# Side chains at the edge of a rhodanese domain

An exposed β-strand poses a chemical problem for a binder. Its backbone can already hydrogen-bond with water, so a partner must replace those bonds while accommodating the charged and oily side chains nearby. Here the strand belongs to a rhodanese domain-containing protein from Cyanobacteriota, and the partner is a 93-residue minibinder. Every structure and effect described comes from a computer prediction of the interface, not from measurement.

Target sequence: MVIFSKFISNFIPIPEPIQNKSNVGHLKQRLDWGEPALTIIDVRTRKLFNISHIRGSISMPMDEPAERTLASLEASRDIYVYAETDEQTAVAVDKLHKAGYQNVSELIGGLTAWKRAKYPIEGWWSMSEKKG

Starting binder: MTIVKYKATRLRLESDYSDEEAPAGQDIAVEVDGDDAILSVEYKGKNIRVEIELDFARGLIANDEERGVVATYEDEDGDYVNMELEMIKISSQ

At the start, Gly68, Val70 and Thr72 of the binder's sixth strand pair with the backbone of target Trp125, Gly123 and Ile121, respectively. Each mutant carries one edit to the parent, meaning the best binder so far.

## Around target Glu122 and Trp124

Would one expect serine in place of Glu53 to weaken binding?

Result: No, much better binding is predicted, and this mutant becomes the parent. In its binder loop, Glu53 has no lasting contact with the target, whereas serine hydrogen-bonds to target Glu122 through both backbone and side chain. Binder Phe56 also gains contact with that glutamate. A small hydroxyl probably suits an acidic neighbour better than another negative charge does.

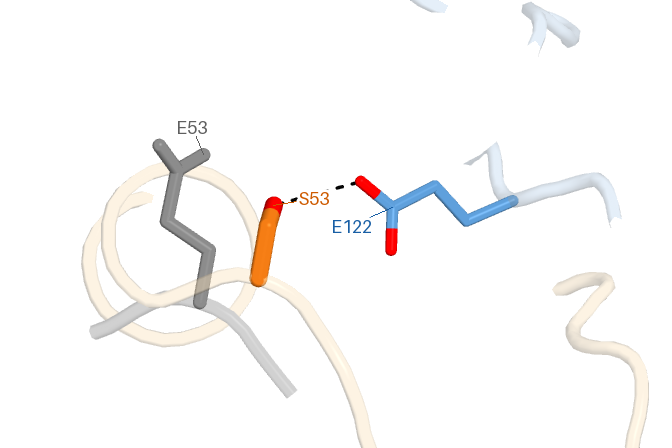
Serine (orange) in place of Glu53 (gray), with target Glu122 (blue). Here and below, any dashes link polar atoms that lie close in one sampled model; only those that persist from model to model count as bonds in the text.

Is the mutant with valine in place of Arg67 predicted to be a stronger or weaker binder than the parent?

Result: Neither; predicted binding is about on par, and the parent stays. Both side chains rest against target Trp124 from the sixth strand, so that contact apparently needs no positive charge. Binder Asn63 also meets target Trp124, and binder Glu65 gains a hydrogen bond to target Ser128, without net benefit.

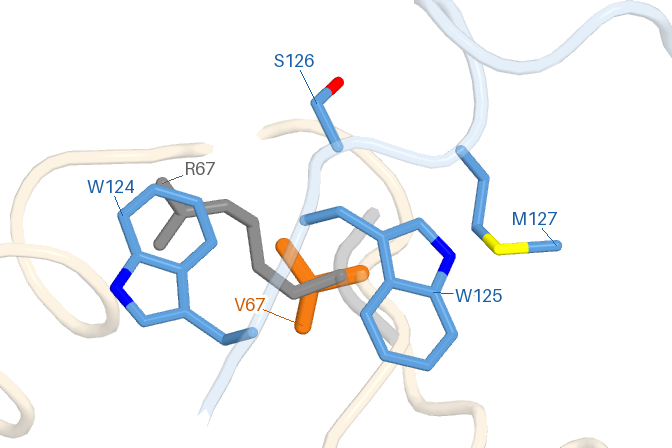
Valine in place of Arg67, with target Trp124, Trp125, Ser126 and Met127.

## The pairing strand and the neighbouring helix

Any binding penalty from leucine in place of Gly68?

Result: Yes, a large one is predicted. Glycine pairs with the backbone of target Trp125, while the leucine mutant cannot be placed reliably on the target. The strand may depend on glycine's small size or unusual backbone freedom here.

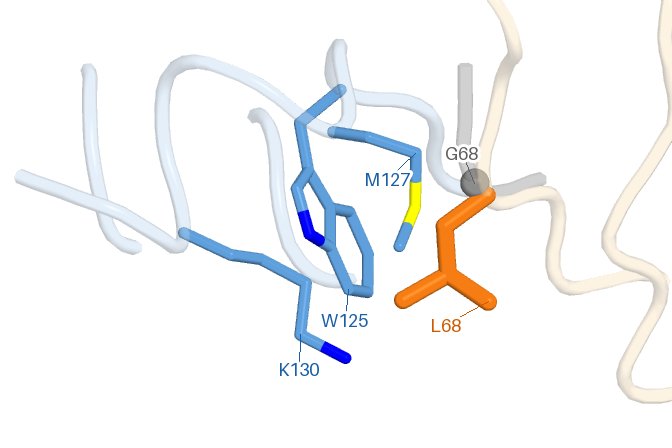
Leucine in place of Gly68, with target Trp125, Met127 and Lys130.

Does tryptophan in place of Phe56 raise binding?

Result: It doesn't; it lowers predicted binding. From the binder's first helix, phenylalanine lies against target Glu122, Gly123 and Trp124. Tryptophan keeps only the latter two contacts, although binder Arg67 gains a hydrogen bond to target Ser126. The larger ring may fit this patch less well.

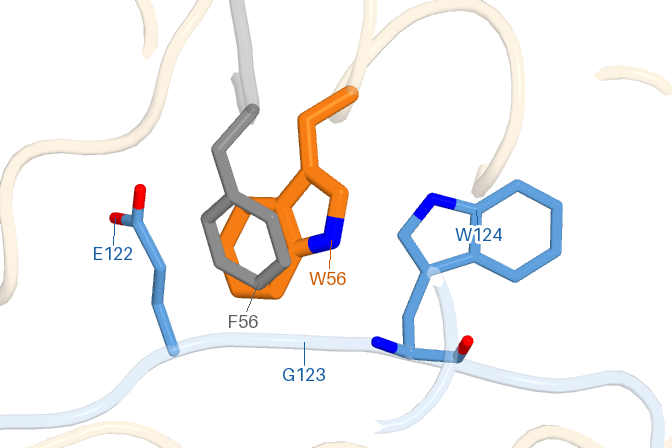
Tryptophan in place of Phe56, with target Glu122, Gly123 and Trp124.

Would poorer binding be expected with glutamine in place of Thr72?

Result: Yes, far weaker binding is predicted. On the sixth strand, threonine sits against target Pro120, its backbone hydrogen-bonds to target Arg55 and Ile121, and its hydroxyl bonds to that isoleucine's backbone. Glutamine yields no dependable bound arrangement. Its longer side chain probably cannot reproduce such a close-range bond.

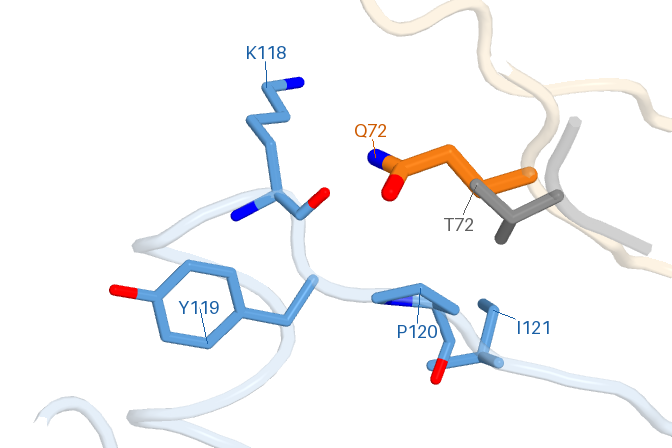
Glutamine in place of Thr72, laid onto the parent's pose, with target Lys118, Tyr119, Pro120 and Ile121.

Is arginine in place of Phe56 expected to make a stronger or weaker binder?

Result: Much weaker, by prediction. The parent's ring covers target Glu122 through Trp124, but the mutant's position on the target is uncertain. A long, charged side chain seems ill suited to this patch, despite the nearby glutamate.

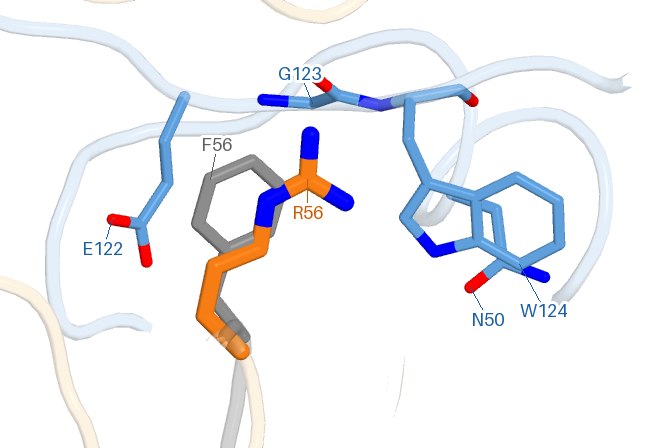
Arginine in place of Phe56, laid onto the parent's pose, with target Asn50, Glu122, Gly123 and Trp124.

Is there a cost to methionine in place of Gly68?

Result: Yes, a heavy cost in predicted binding. The parent pairs with target Trp125 here, while the mutant gives no trustworthy complex. Even a flexible, unbranched side chain appears unable to stand in for glycine.

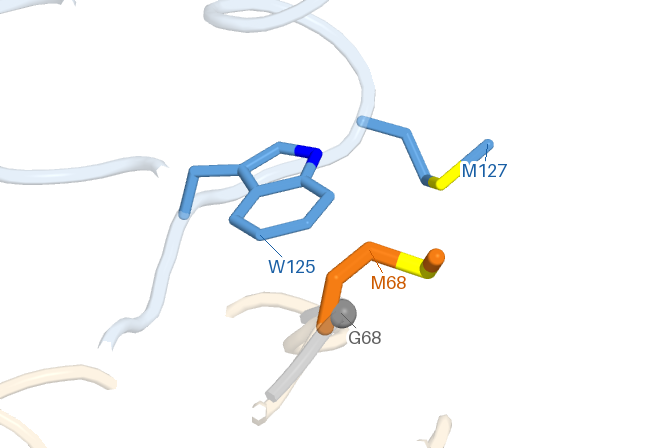
Methionine in place of Gly68, with target Trp125 and Met127.

Does glutamine in place of Leu60 improve binding?

Result: No, computed binding falls sharply. This helix leucine only grazes target Trp124, and glutamine makes no persistent target contact. So small a change hardly explains the loss; leucine may also help seat the helix within the binder.

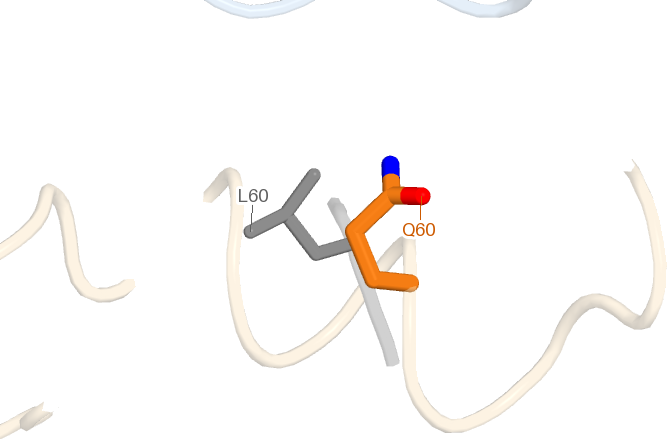
Glutamine in place of Leu60, with the parent laid onto the mutant's pose and no target residue near enough to draw.

Should serine in place of Phe56 be expected to reduce binding?

Result: Yes, weaker binding is predicted. Where phenylalanine makes close contact, serine merely brushes target His53, Glu122 and Trp124. Binder Ser53 also loses its side-chain bond to target Glu122, and binder Val70 its packing against target Gly123. Serine probably offers too little nonpolar surface.

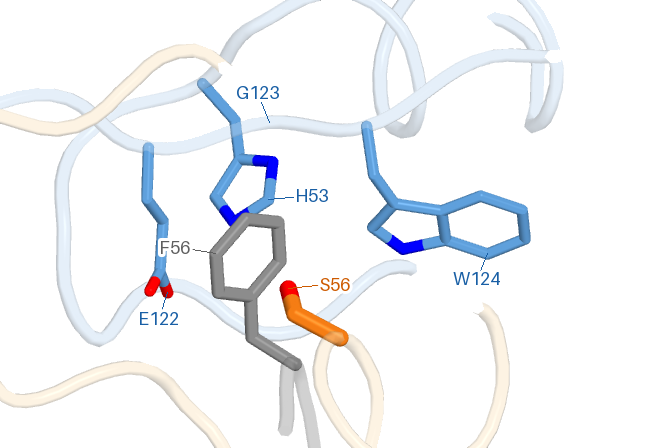
Serine in place of Phe56, with target His53, Glu122, Gly123 and Trp124.

Is computed binding stronger or weaker with tyrosine in place of Gly68?

Result: Far weaker in the prediction. Tyrosine keeps the backbone bond to target Trp125 and adds packing against that residue and target Met127, but binder Val70 loses its own contact with the tryptophan. Taken with leucine and methionine, this suggests that a bulky side chain here disturbs the strand's fit.

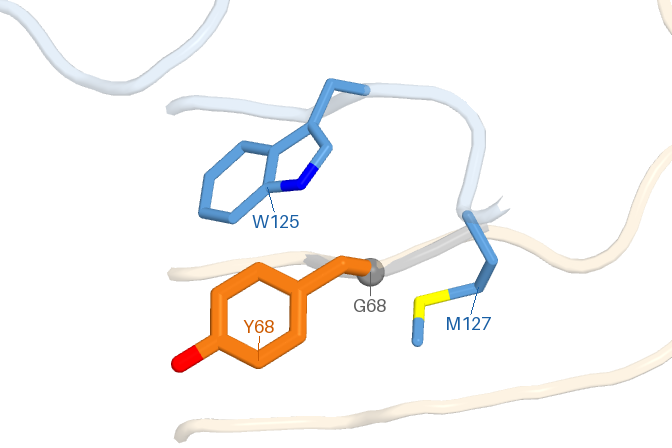
Tyrosine in place of Gly68, with target Trp125 and Met127.

## The rim and outer surface

Any penalty from glutamine in place of Asp16?

Result: Yes, predicted binding drops. The loop aspartate lies against target Lys118, whereas glutamine holds no regular contact. Losing a negative charge beside the lysine is a plausible cause.

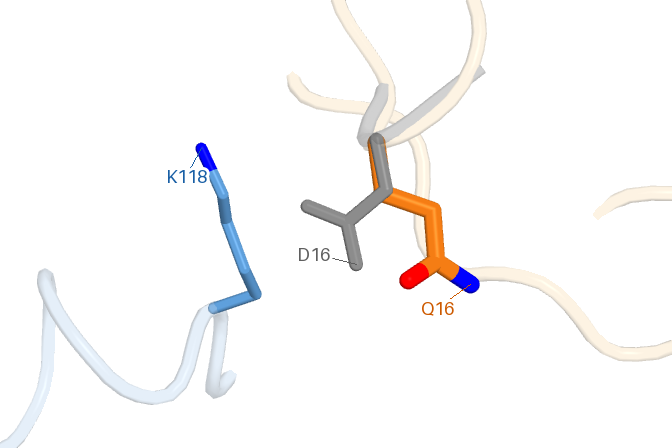
Glutamine in place of Asp16, with target Lys118.

Does tryptophan in place of Glu51 strengthen binding?

Result: It doesn't; modelled binding weakens. Either residue, on the binder's fifth strand, only skims target Arg55. The contacts leave the loss unexplained, though glutamate may attract the arginine from a distance.

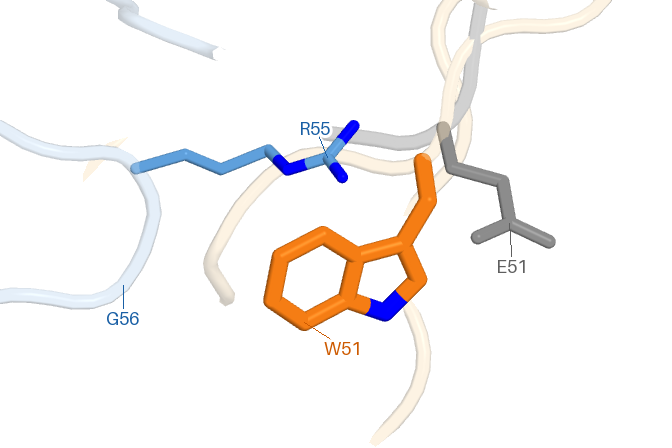
Tryptophan in place of Glu51, with target Arg55 and Gly56.

Is weaker binding predicted with valine in place of Glu42?

Result: No, comparable binding is expected, and the parent is kept. Neither residue engages the target consistently from the binder's fourth strand, which probably explains the tolerance.

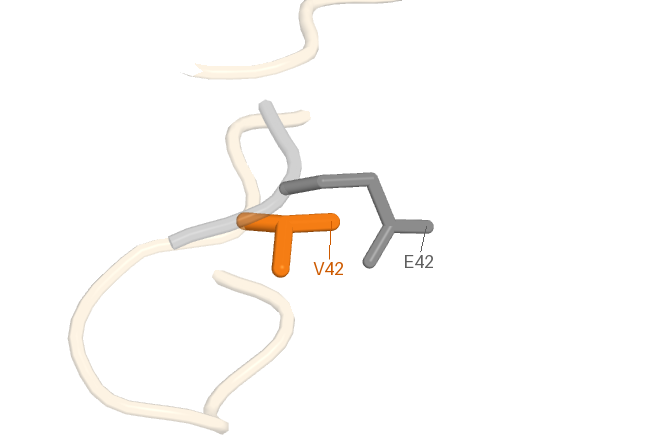
Valine in place of Glu42, with no target residue near enough to draw.

Is the mutant with threonine in place of Glu86 stronger or weaker?

Result: It is predicted to bind more weakly. Both residues meet target Met127 from the binder's seventh strand, so the contacts do not account for the difference.

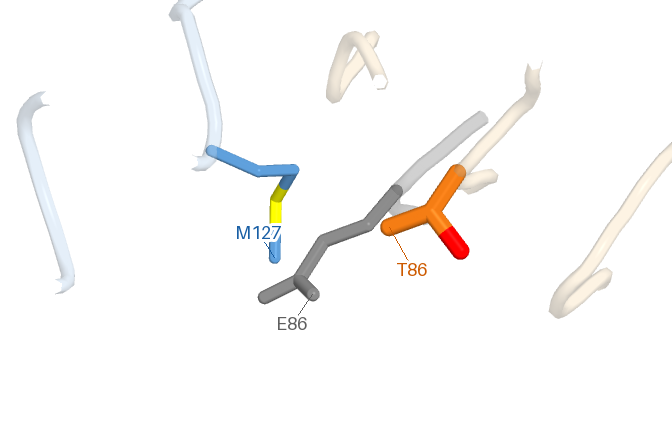
Threonine in place of Glu86, with target Met127.

## Along the target from Ile121 to Met127

Does asparagine in place of Val70 carry a binding penalty?

Result: Yes, a severe one is predicted. Valine nestles against target Ile121, Glu122, Gly123 and Trp125. Asparagine retains the backbone bond to target Gly123 but packs only against the tryptophan. A polar amide is probably a poor match for this central position.

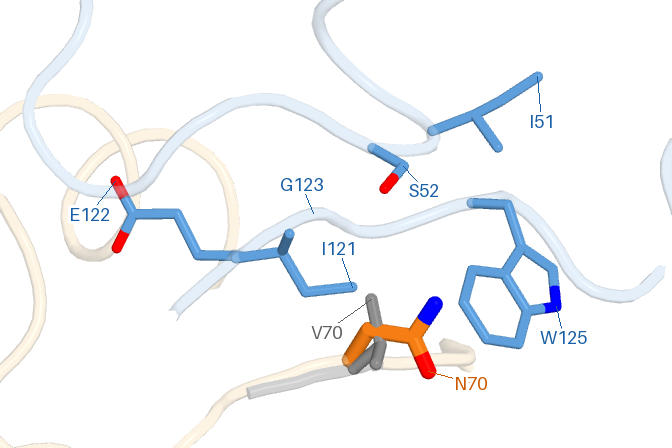
Asparagine in place of Val70, with target Ile51, Ser52, Ile121, Glu122, Gly123 and Trp125.

Does tryptophan in place of Val69 raise binding?

Result: No, it greatly lowers predicted binding. Both sixth-strand residues make only glancing contact with target Gly123, Trp124 and Trp125. However, target Glu122 loses its hydrogen bonds to binder Ser53 and its packing with binder Phe56, suggesting that the large ring displaces the binder's loop and helix.

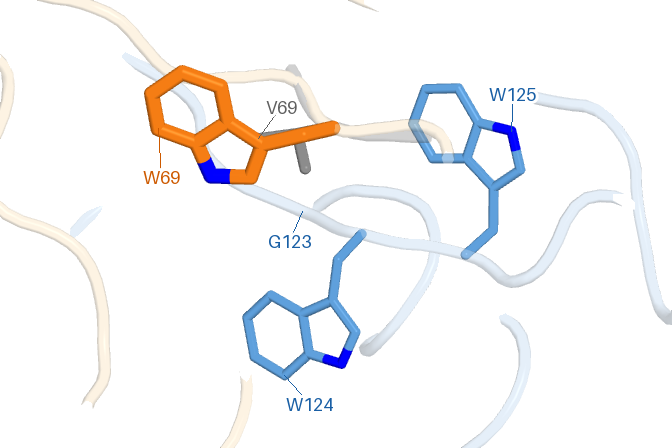
Tryptophan in place of Val69, with target Gly123, Trp124 and Trp125.

Would the mutant with arginine in place of Glu86 be expected to bind less well?

Result: Yes, much weaker binding is predicted. Contact with target Met127 persists, again offering no explanation. Charge may matter, since reversing it costs more than removing it with threonine.

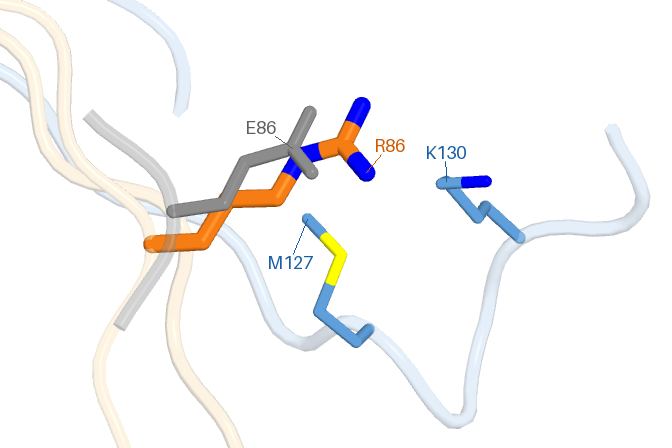
Arginine in place of Glu86, with target Met127 and Lys130.

Does alanine in place of Val70 leave modelled binding stronger or weaker?

Result: Far weaker, as computed. Valine's broad contact along the target strand gives way to a complex with no reliable geometry. Alongside asparagine, this suggests that the position needs both nonpolar character and enough bulk.

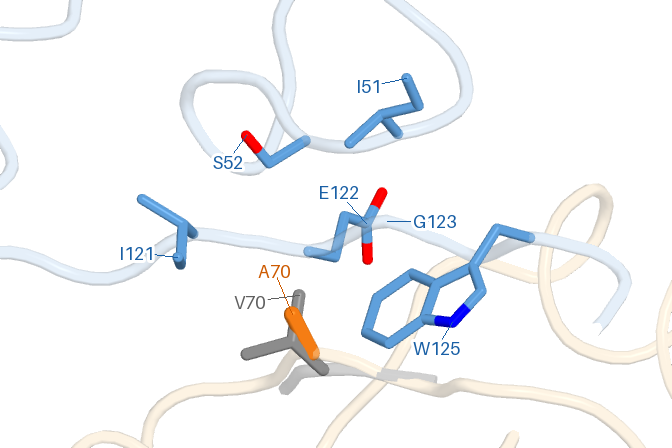
Alanine in place of Val70, with target Ile51, Ser52, Ile121, Glu122, Gly123 and Trp125.

Any binding penalty from valine in place of Phe56?

Result: None; a large bonus is predicted, and this mutant becomes the parent. Valine touches target Glu122, Gly123 and Trp124 just as phenylalanine does, so the contacts alone do not explain the gain. Given the losses with tryptophan, arginine and serine, a compact nonpolar group may let the helix settle more comfortably.

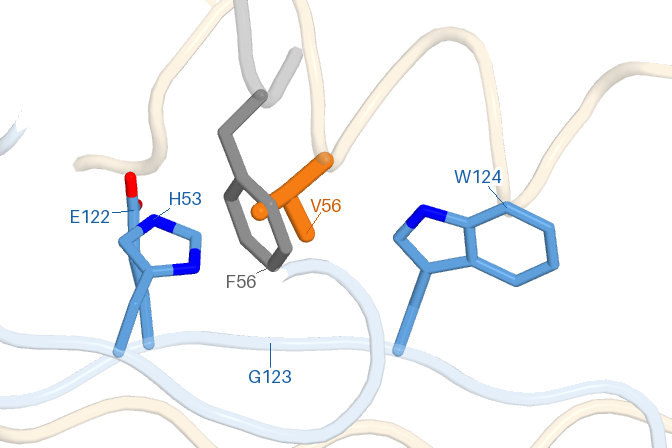
Valine in place of Phe56, with target His53, Glu122, Gly123 and Trp124.

## The whole interface

The best design carries serine in place of Glu53 and valine in place of Phe56. Its interface is modelled with confidence, and it is predicted to bind far better than the start.

Final binder: MTIVKYKATRLRLESDYSDEEAPAGQDIAVEVDGDDAILSVEYKGKNIRVEISLDVARGLIANDEERGVVATYEDEDGDYVNMELEMIKISSQ

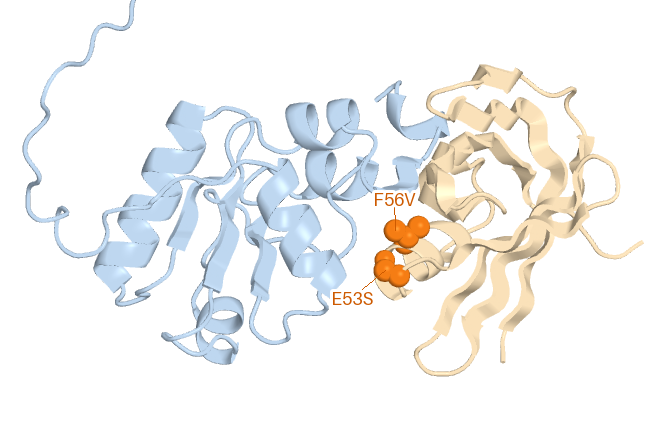
The final complex, with the target pale blue, the binder pale orange and the edited side chains, Ser53 and Val56, as orange spheres.

What does this target want from a binder?

The predictions favor a strand paired with target Ile121 through Trp125, with glycine at binder position 68, valine's nonpolar bulk at 70 and threonine's short hydroxyl at 72. Beside it, they favor a small hydrogen-bond donor at 53 facing target Glu122, a compact hydrophobic residue at 56, and leucine at 60 against target Trp124. Acidic residues are preferred at binder positions 16, 51 and 86.

The modelled interface also includes a salt bridge from binder Glu14 to target Lys118, and hydrogen bonds from binder Tyr80 to target Lys28 and from binder Glu65 and Glu66 to target Ser126 through Ser128, although no mutant tests these positions.

On the binder, the predictions argue against bulky side chains at 68 or 69, polar ones at 56, 60 or 70, tryptophan at 56, alanine at 70, glutamine at 72 and a positive charge at 86.